Interviewer: The target is a DUF86 domain-containing protein from a Chloroflexota bacterium.

Target sequence: MTRKRVYTDYLQDIAHYAEKAEQFVAGLDFEHFAANEEKTLAVTHALQIIGEAASHLPASLKQRYPDVSWVDIVGMRNLIVHGYYLVDLEVVWKTVQIDLPPLREVVAKMQRDLEQSDTDA

Starting minibinder: EEEEEEEEEYEEEMFRILVDILEEFLEEEEEGEGYDFPGLIEELEELRDNGEFSEDTAEEALEKYLDDEELVDYILALAYQKRFQEKYERLR

The two are predicted to dock like this:
């Protein structure tokens, strides 16, 4: 009986942890990021949470926002789950630099669109 | 249409990468070694040909043929990582 509240929680998690991951790398180049185990662990953890939350969104919802590669967002979580010992930090770095900014923009749009749909009440 | 085309490209890339990895394992397994990589590759090809290949069905096939949880995780991690490495090389 709560409208779309479940999806709102997942979107909030994606937005929160995408922002955190970008904050963790702010002002660094790759060399300094890769040398800081505290930051590499924190970013990897954030990416896992983002991908887990994205996996719970229905395919019909994700298809409405094709500017994000949802398969890659979920795929990063799958990489981490299966072999975090093997994760190439350059891949992690590039995911944060290339994929998270457009994801944040799209998630903000998704959140606004869900709020507008409550005019059905 | 464009979303369906992207998903088909993703599945074809994952299939190719996974088979390439398994073929490398097959080449490195010389004499008397116990994994049925040829049978696994054939199963994956059948899944692709039937339109049934997916990350879930691939993982299920790996578990069935390898019966080695650590090896399955390792192969899957290699496949996902290679997919990302290829993605970011194309974006340069």
């Amino acid at each position: 009986m709560t409208r779309k509240r479940v999806y709102t929680d997942y979107l909030q998690d994606i937005a929160h942890y995408a922002e955190k991951a970008e904050q963790f790398v702010a002002g660094l180049d790759f060399e300094h990021f890769a040398a800081n185990e505290e930051k590499t662990l924190a970013v990897t953890h954030a990416l896992q949470i983002i991908g887990e939350a994205a996996s719970h969104l229905p395919a019909s919802l994700k298809q409405r926002y094709p500017d994000v590669s949802w398969v890659d967002i979920v795929g990063m979580r799958n990489l981490i789950v299966h072999g975090y010992y093997l994760v190439d930090l350059e891949v992690v770095w590039k995911t944060v630099q290339i994929d998270l900014p457009p994801l944040r923009e799209v998630v903000a749009k998704m959140q606004r669109d869900l709020e507008q749909s409550d005019t059905d009440a | 249409e464009e979303e369906e085309e992207e998903e088909e490209e993703y599945e074809e890339e994952m299939f190719r990468i996974l088979v390439d990895i398994l073929e490398e394992f097959l080449e490195e397994e010389e004499e008397g070694e116990g994994y049925d990589f040829p049978g696994l590759i054939e199963e994956l090809e059948e899944l692709r040909d039937n339109g049934e290949f997916s990350e879930d069905t691939a993982e299920e096939a790996l578990e069935k043929y390898l019966d080695d949880e650590e090896l399955v995780d390792y192969i899957l991690a290699l496949a996902y990582q290679k997919r990302f490495q290829e993605k970011y090389e194309r974006l340069r």

Designer: Nothing here is measured; every structure and outcome is a computed prediction.

Interviewer: Is the binder likely to gain or lose affinity with Glu3→Tyr + Phe84→Leu?

Designer: Likely to gain, so this becomes the working design. In the first helix, position 3 trades the target's Pro66 for Gln63. In the fourth, the smaller Leu84 keeps the target's Asp72, Met76 and Val91 but loses Gly75. Either change could be responsible.

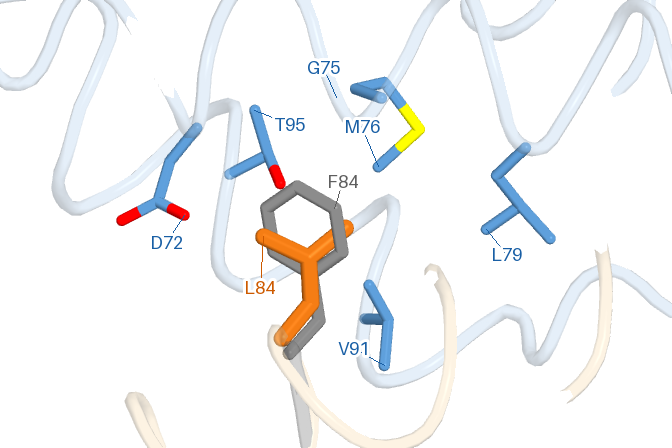
Phe84→Leu near the target's Asp72, Met76 and Val91, with the old side chain gray, the new orange and target residues blue. Only one of the repeated predictions is pictured each time, with dashes for its possible hydrogen bonds; the text goes by what most predictions agree on, which may be fewer bonds.

Interviewer: True or false: with Ala77→Ser, it binds less well than the working design.

Designer: True, far less well in the prediction. Both side chains touch the target's His82 from the fourth helix, so contacts don't explain it. Perhaps a small polar group is costly to bury here.

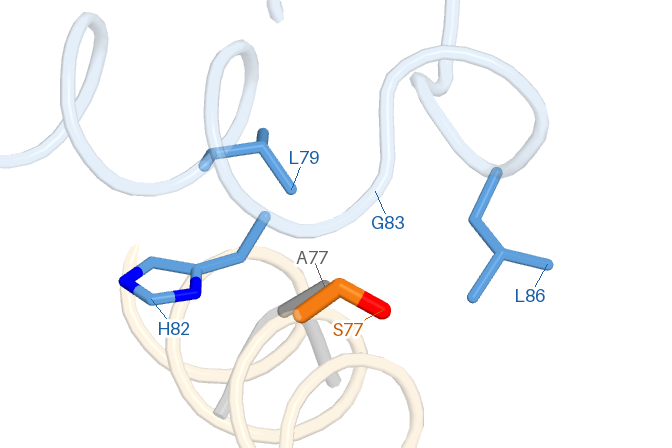
Ala77→Ser beside the target's His82 and Leu86.

Interviewer: Should Tyr74→Lys bind worse than the working design?

Designer: No, it is predicted to bind better, and it carries forward. This fourth-helix position rests against the target's Leu86 before and after. Lysine's hydrocarbon stem can stand in for the ring, though that doesn't explain a gain.

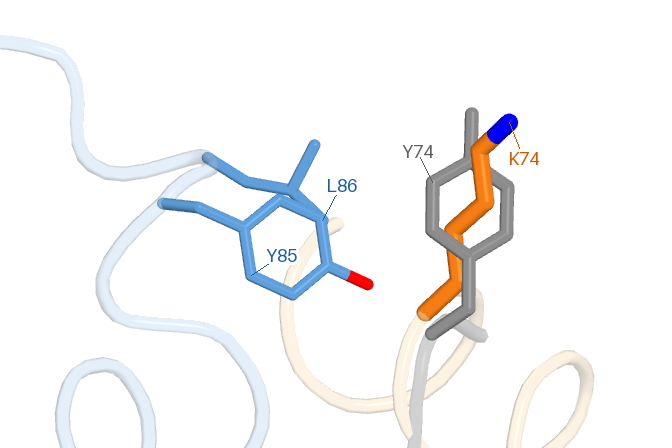
Tyr74→Lys with the target's Tyr85 and Leu86.

Interviewer: What does Glu55→His + Ala77→Thr + Arg92→Gln do to affinity?

Designer: It raises predicted affinity, and all three join the working design. In the third helix, His55 lies against the target's Asn78 and hydrogen-bonds to His82, which the binder's Glu59 now touches too. Thr77, which has a methyl group serine lacks, shifts from His82 to the target's nonpolar Leu86 and Val87. Gln92, at the binder's tip, only grazes the target's Lys94. The credit can't be divided.

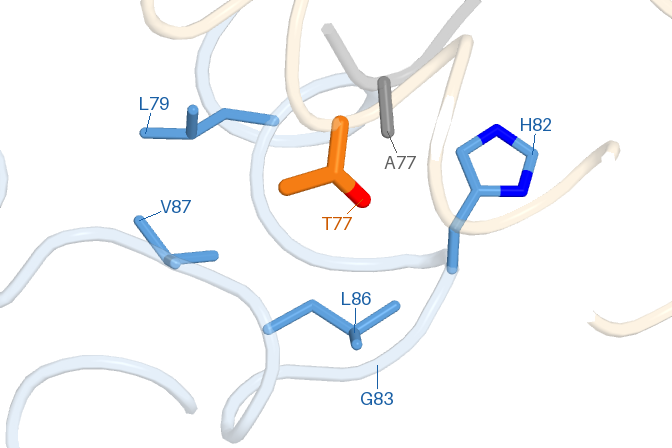
Ala77→Thr among the target's His82, Leu86 and Val87.

Interviewer: Is Glu59→Ile favourable or unfavourable?

Designer: Strongly unfavourable, by prediction. Branched isoleucine hardly reaches the target's His82 from the third helix, and the binder's His55 loses its hydrogen bond there. Glutamate may help position that histidine pair.

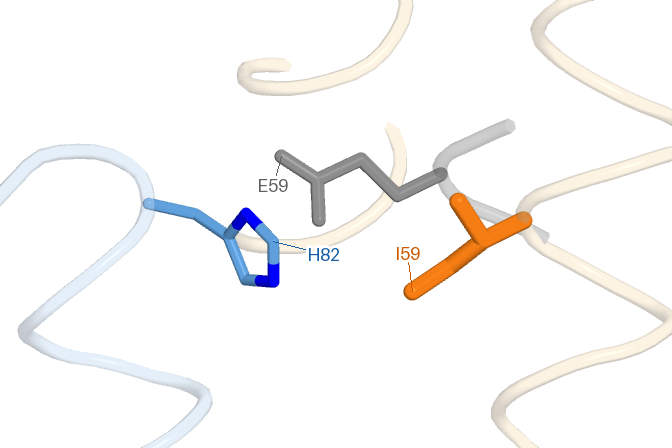
Glu59→Ile beside the target's His82.

Interviewer: Would Tyr10→Phe be worth keeping?

Designer: No, modelled binding declines sharply. The first-helix ring still meets the target's Val71, but the binder's His55 and Glu59 let go of His82. Removing the hydroxyl may alter how the binder sits, though local contacts don't show why.

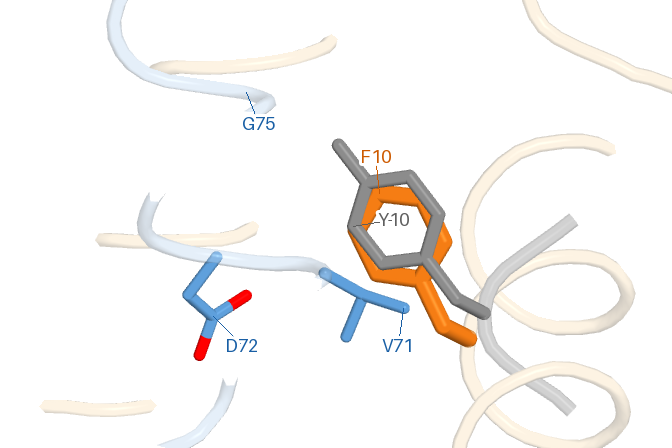
Tyr10→Phe near the target's Val71, Asp72 and Gly75.

Interviewer: Is Glu7→Gln + Gln81→Met + Lys87→Asn likely to gain or lose affinity?

Designer: Likely to lose a great deal; no reliable bound arrangement emerges. First-helix Glu7 only brushed the target's Val71. In the fourth helix, however, Gln81 hydrogen-bonded to the backbone of the target's Asp88, and Lys87 formed salt bridges with Asp72 and Asp99. Methionine cannot donate that bond, and asparagine has no charge, so either loss could matter.

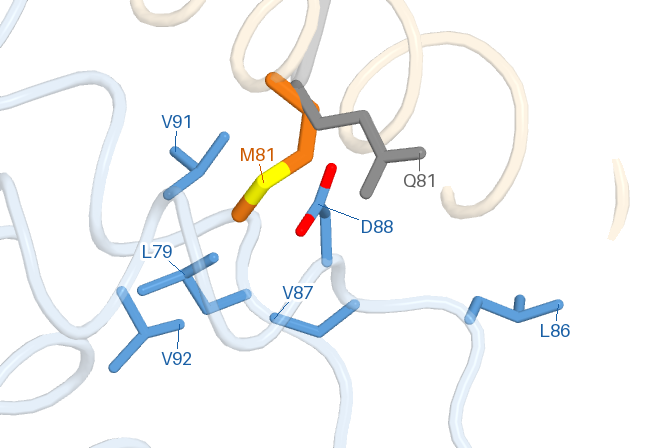
Gln81→Met near the target's Asp88 and Val91.

Interviewer: True or false: Asp73→Ser + Thr77→Ala + Gln81→Leu weakens binding.

Designer: True, and the predicted drop is large. Along the fourth helix, Ser73 lacks aspartate's hydrogen bond to the target's His82, Ala77 retreats from Leu86 and Val87 to His82, and Leu81 exchanges the Asp88 backbone bond for contact with Leu79. New nonpolar contact apparently doesn't cover the losses.

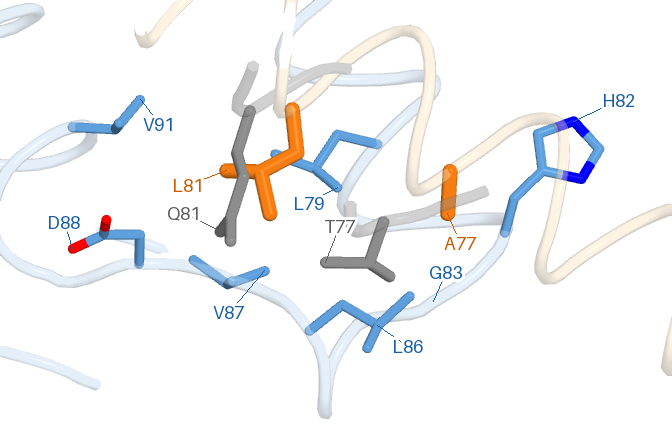
Gln81→Leu and Thr77→Ala around the target's Leu79, His82, Leu86 and Asp88.

Interviewer: Should Arg83→Gln + Gln85→Lys bind worse?

Designer: Yes, far worse, the prediction says. Both lie in the fourth helix. Lys85 gains a salt bridge to the target's Asp88, but neutral Gln83 gives up the one to Asp72, and the binder's His55 and Glu59 leave His82. The two salt bridges may not be interchangeable.

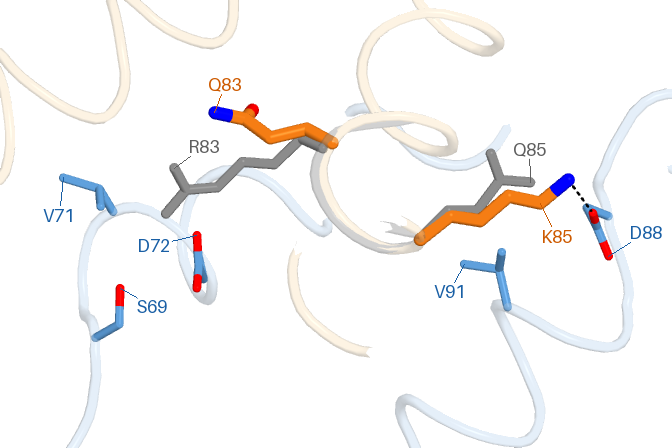
Arg83→Gln and Gln85→Lys with the target's Asp72, Asp88 and Val91.

Interviewer: What does Gln81→Leu do alone?

Designer: It greatly reduces predicted affinity, and the binder finds no convincing placement. Leucine could supply nonpolar contact with the target's Val91, but not the bond to Asp88's backbone. That suggests the amide matters, and this change may account for much of the earlier loss involving Leu81.

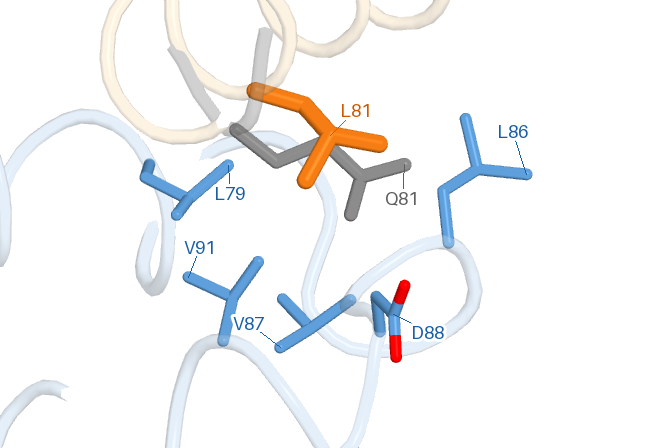
Gln81→Leu near the target's Val87, Asp88 and Val91.

Interviewer: Is Glu2→Ser + Gln85→Arg favourable or unfavourable?

Designer: Neither; it looks neutral in the prediction, so the working design stays. Ser2, near the chain's start, just skims the target's Gln63. Arg85 keeps contact with Val91 and swaps a hydrogen bond to Asp88 for a salt bridge. Positive charge seems tolerated there, which casts suspicion on Arg83→Gln in the earlier pair.

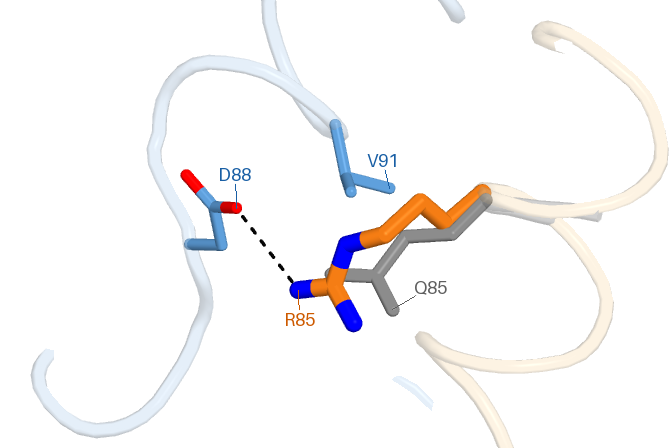
Gln85→Arg with the target's Asp88 and Val91.

Interviewer: Would Glu2→Ser + Glu23→Lys + Asp73→Ser be worth keeping?

Designer: No, computed binding falls steeply. The two first-helix positions make no lasting target contact. Ser73 loses the hydrogen bond to the target's His82, and the binder's His55 and Glu59 disengage from it too. Shortening and neutralizing Asp73 is the likeliest cause, though it isn't isolated.

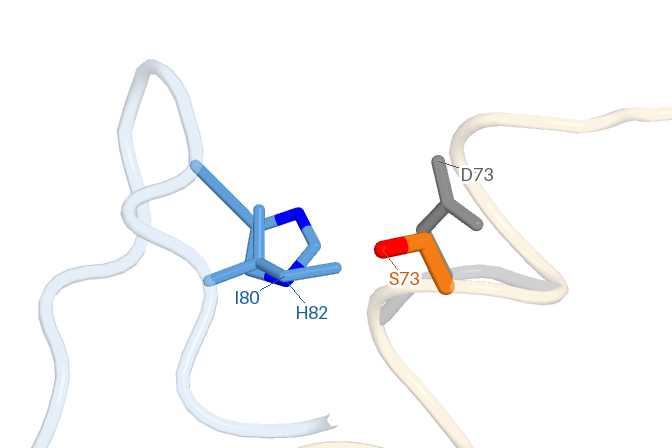
Asp73→Ser near the target's Ile80 and His82, with the old binder laid onto the new pose.

Interviewer: Is Glu6→Tyr + Leu84→Val + Leu91→Tyr likely to gain or lose affinity?

Designer: Likely to lose a lot. First-helix Tyr6 leaves the target's Val71 to hydrogen-bond with Ser69. In the fourth helix, Val84 still touches the target's Val91, while Tyr91 loses leucine's faint contact with Ile98. The binder's His55, Glu59 and Leu76 all release His82, suggesting a shifted fit with no clear single cause.

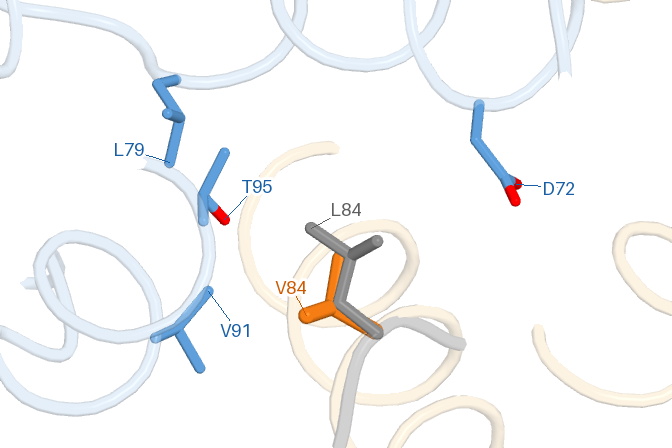
Leu84→Val near the target's Leu79, Val91 and Thr95.

Interviewer: True or false: Glu59→Gly + Leu84→Met binds less well than the working design.

Designer: True, as modelled. Met84 adds contact with the target's Asp72 and keeps Val91, but Gly59 has no side chain to offer His82, and the binder's His55 again loses its bond there. Glycine also tends to loosen helices, which could contribute.

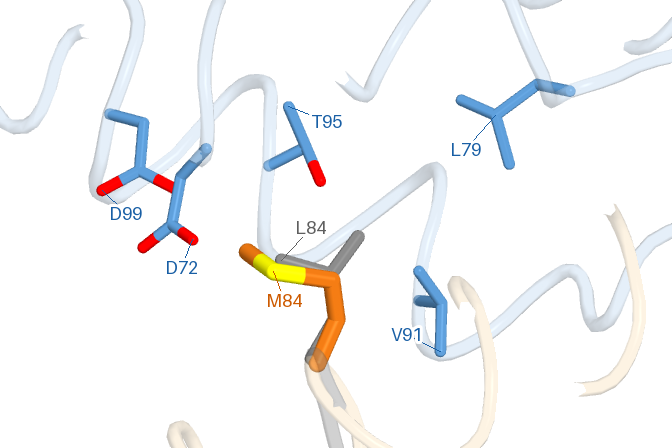
Leu84→Met near the target's Asp72 and Val91.

Interviewer: Should Asp73→Lys + Lys74→Glu + Leu91→Met bind worse?

Designer: Yes, it is expected to be far worse. Met91 sits closer against the target's Ile98, and Glu74 brushes Tyr85 instead of Leu86. Lys73 still touches His82 but makes no hydrogen bond, and the binder's His55 loses its own. As with serine, the missing carboxylate at 73 is a plausible cause.

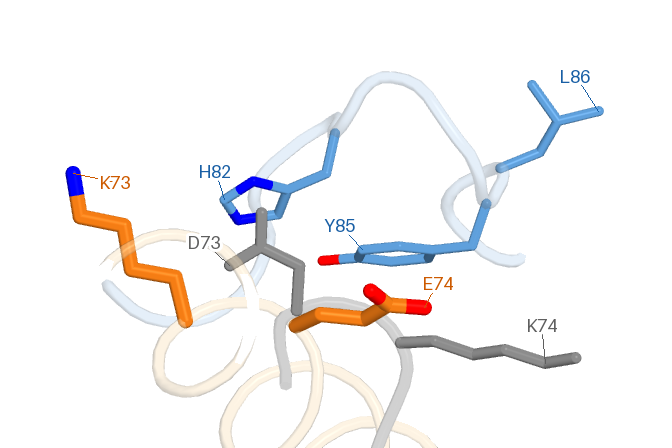
Asp73→Lys and Lys74→Glu with the target's His82, Tyr85 and Leu86.

Interviewer: What does Tyr88→Trp do to affinity?

Designer: It reduces it, in the prediction. Late in the fourth helix, tyrosine lies against the target's Lys94, Thr95 and Ile98 and hydrogen-bonds to both Thr95 and Asp99. Tryptophan adds contact with Val91 but keeps only the Asp99 bond. The binder's Leu84 also loses Val91, and Gln85 its bond to Asp88, so the larger ring may crowd its neighbours.

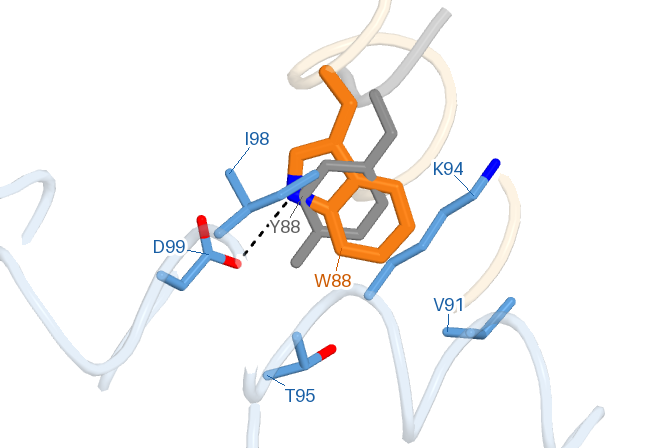
Tyr88→Trp among the target's Val91, Lys94, Thr95, Ile98 and Asp99.

Interviewer: Which design is best overall?

Designer: The one carrying Glu3→Tyr + Glu55→His + Tyr74→Lys + Ala77→Thr + Phe84→Leu + Arg92→Gln. It is predicted to bind far better than the start, with a confidently modelled interface.

Final sequence: EEYEEEEEEYEEEMFRILVDILEEFLEEEEEGEGYDFPGLIEELEELRDNGEFSHDTAEEALEKYLDDEELVDKILTLAYQKRLQEKYERLQ

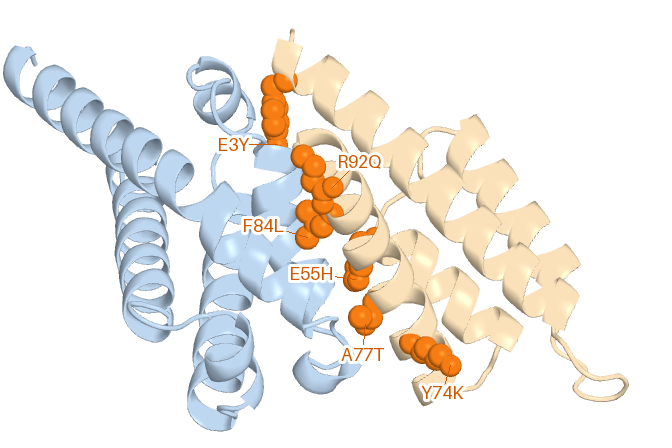
The final complex, with the target pale blue, the binder pale orange and side chains that differ from the start as orange spheres.

Interviewer: What does this target want from a binder?

Designer: The predictions favor surrounding the target's His82, with hydrogen bonds from the binder's His55 and Asp73 and packing from Glu59 and Leu76. The His55 bond vanishes in many weaker variants, even after distant changes.

They also favor polar partners for the target's aspartates: Gln81 for Asp88's backbone, glutamine or arginine at 85 for its side chain, Arg83 and Lys87 for Asp72, and Lys87 and Tyr88 for Asp99.

Nonpolar contact comes from the binder's Tyr3 and Tyr10 at the target's Val71, Tyr80 at Leu79, Thr77 at Leu86 and Val87, and Leu84 at Val91. Lysine is preferred to tyrosine at 74.

On these predictions, avoid serine at 77, phenylalanine at 10 and tryptophan at 88, and be wary of replacing Asp73 or Arg83. Don't trade Glu59 or Gln81 for a greasy side chain, since their polar groups appear to be worth more.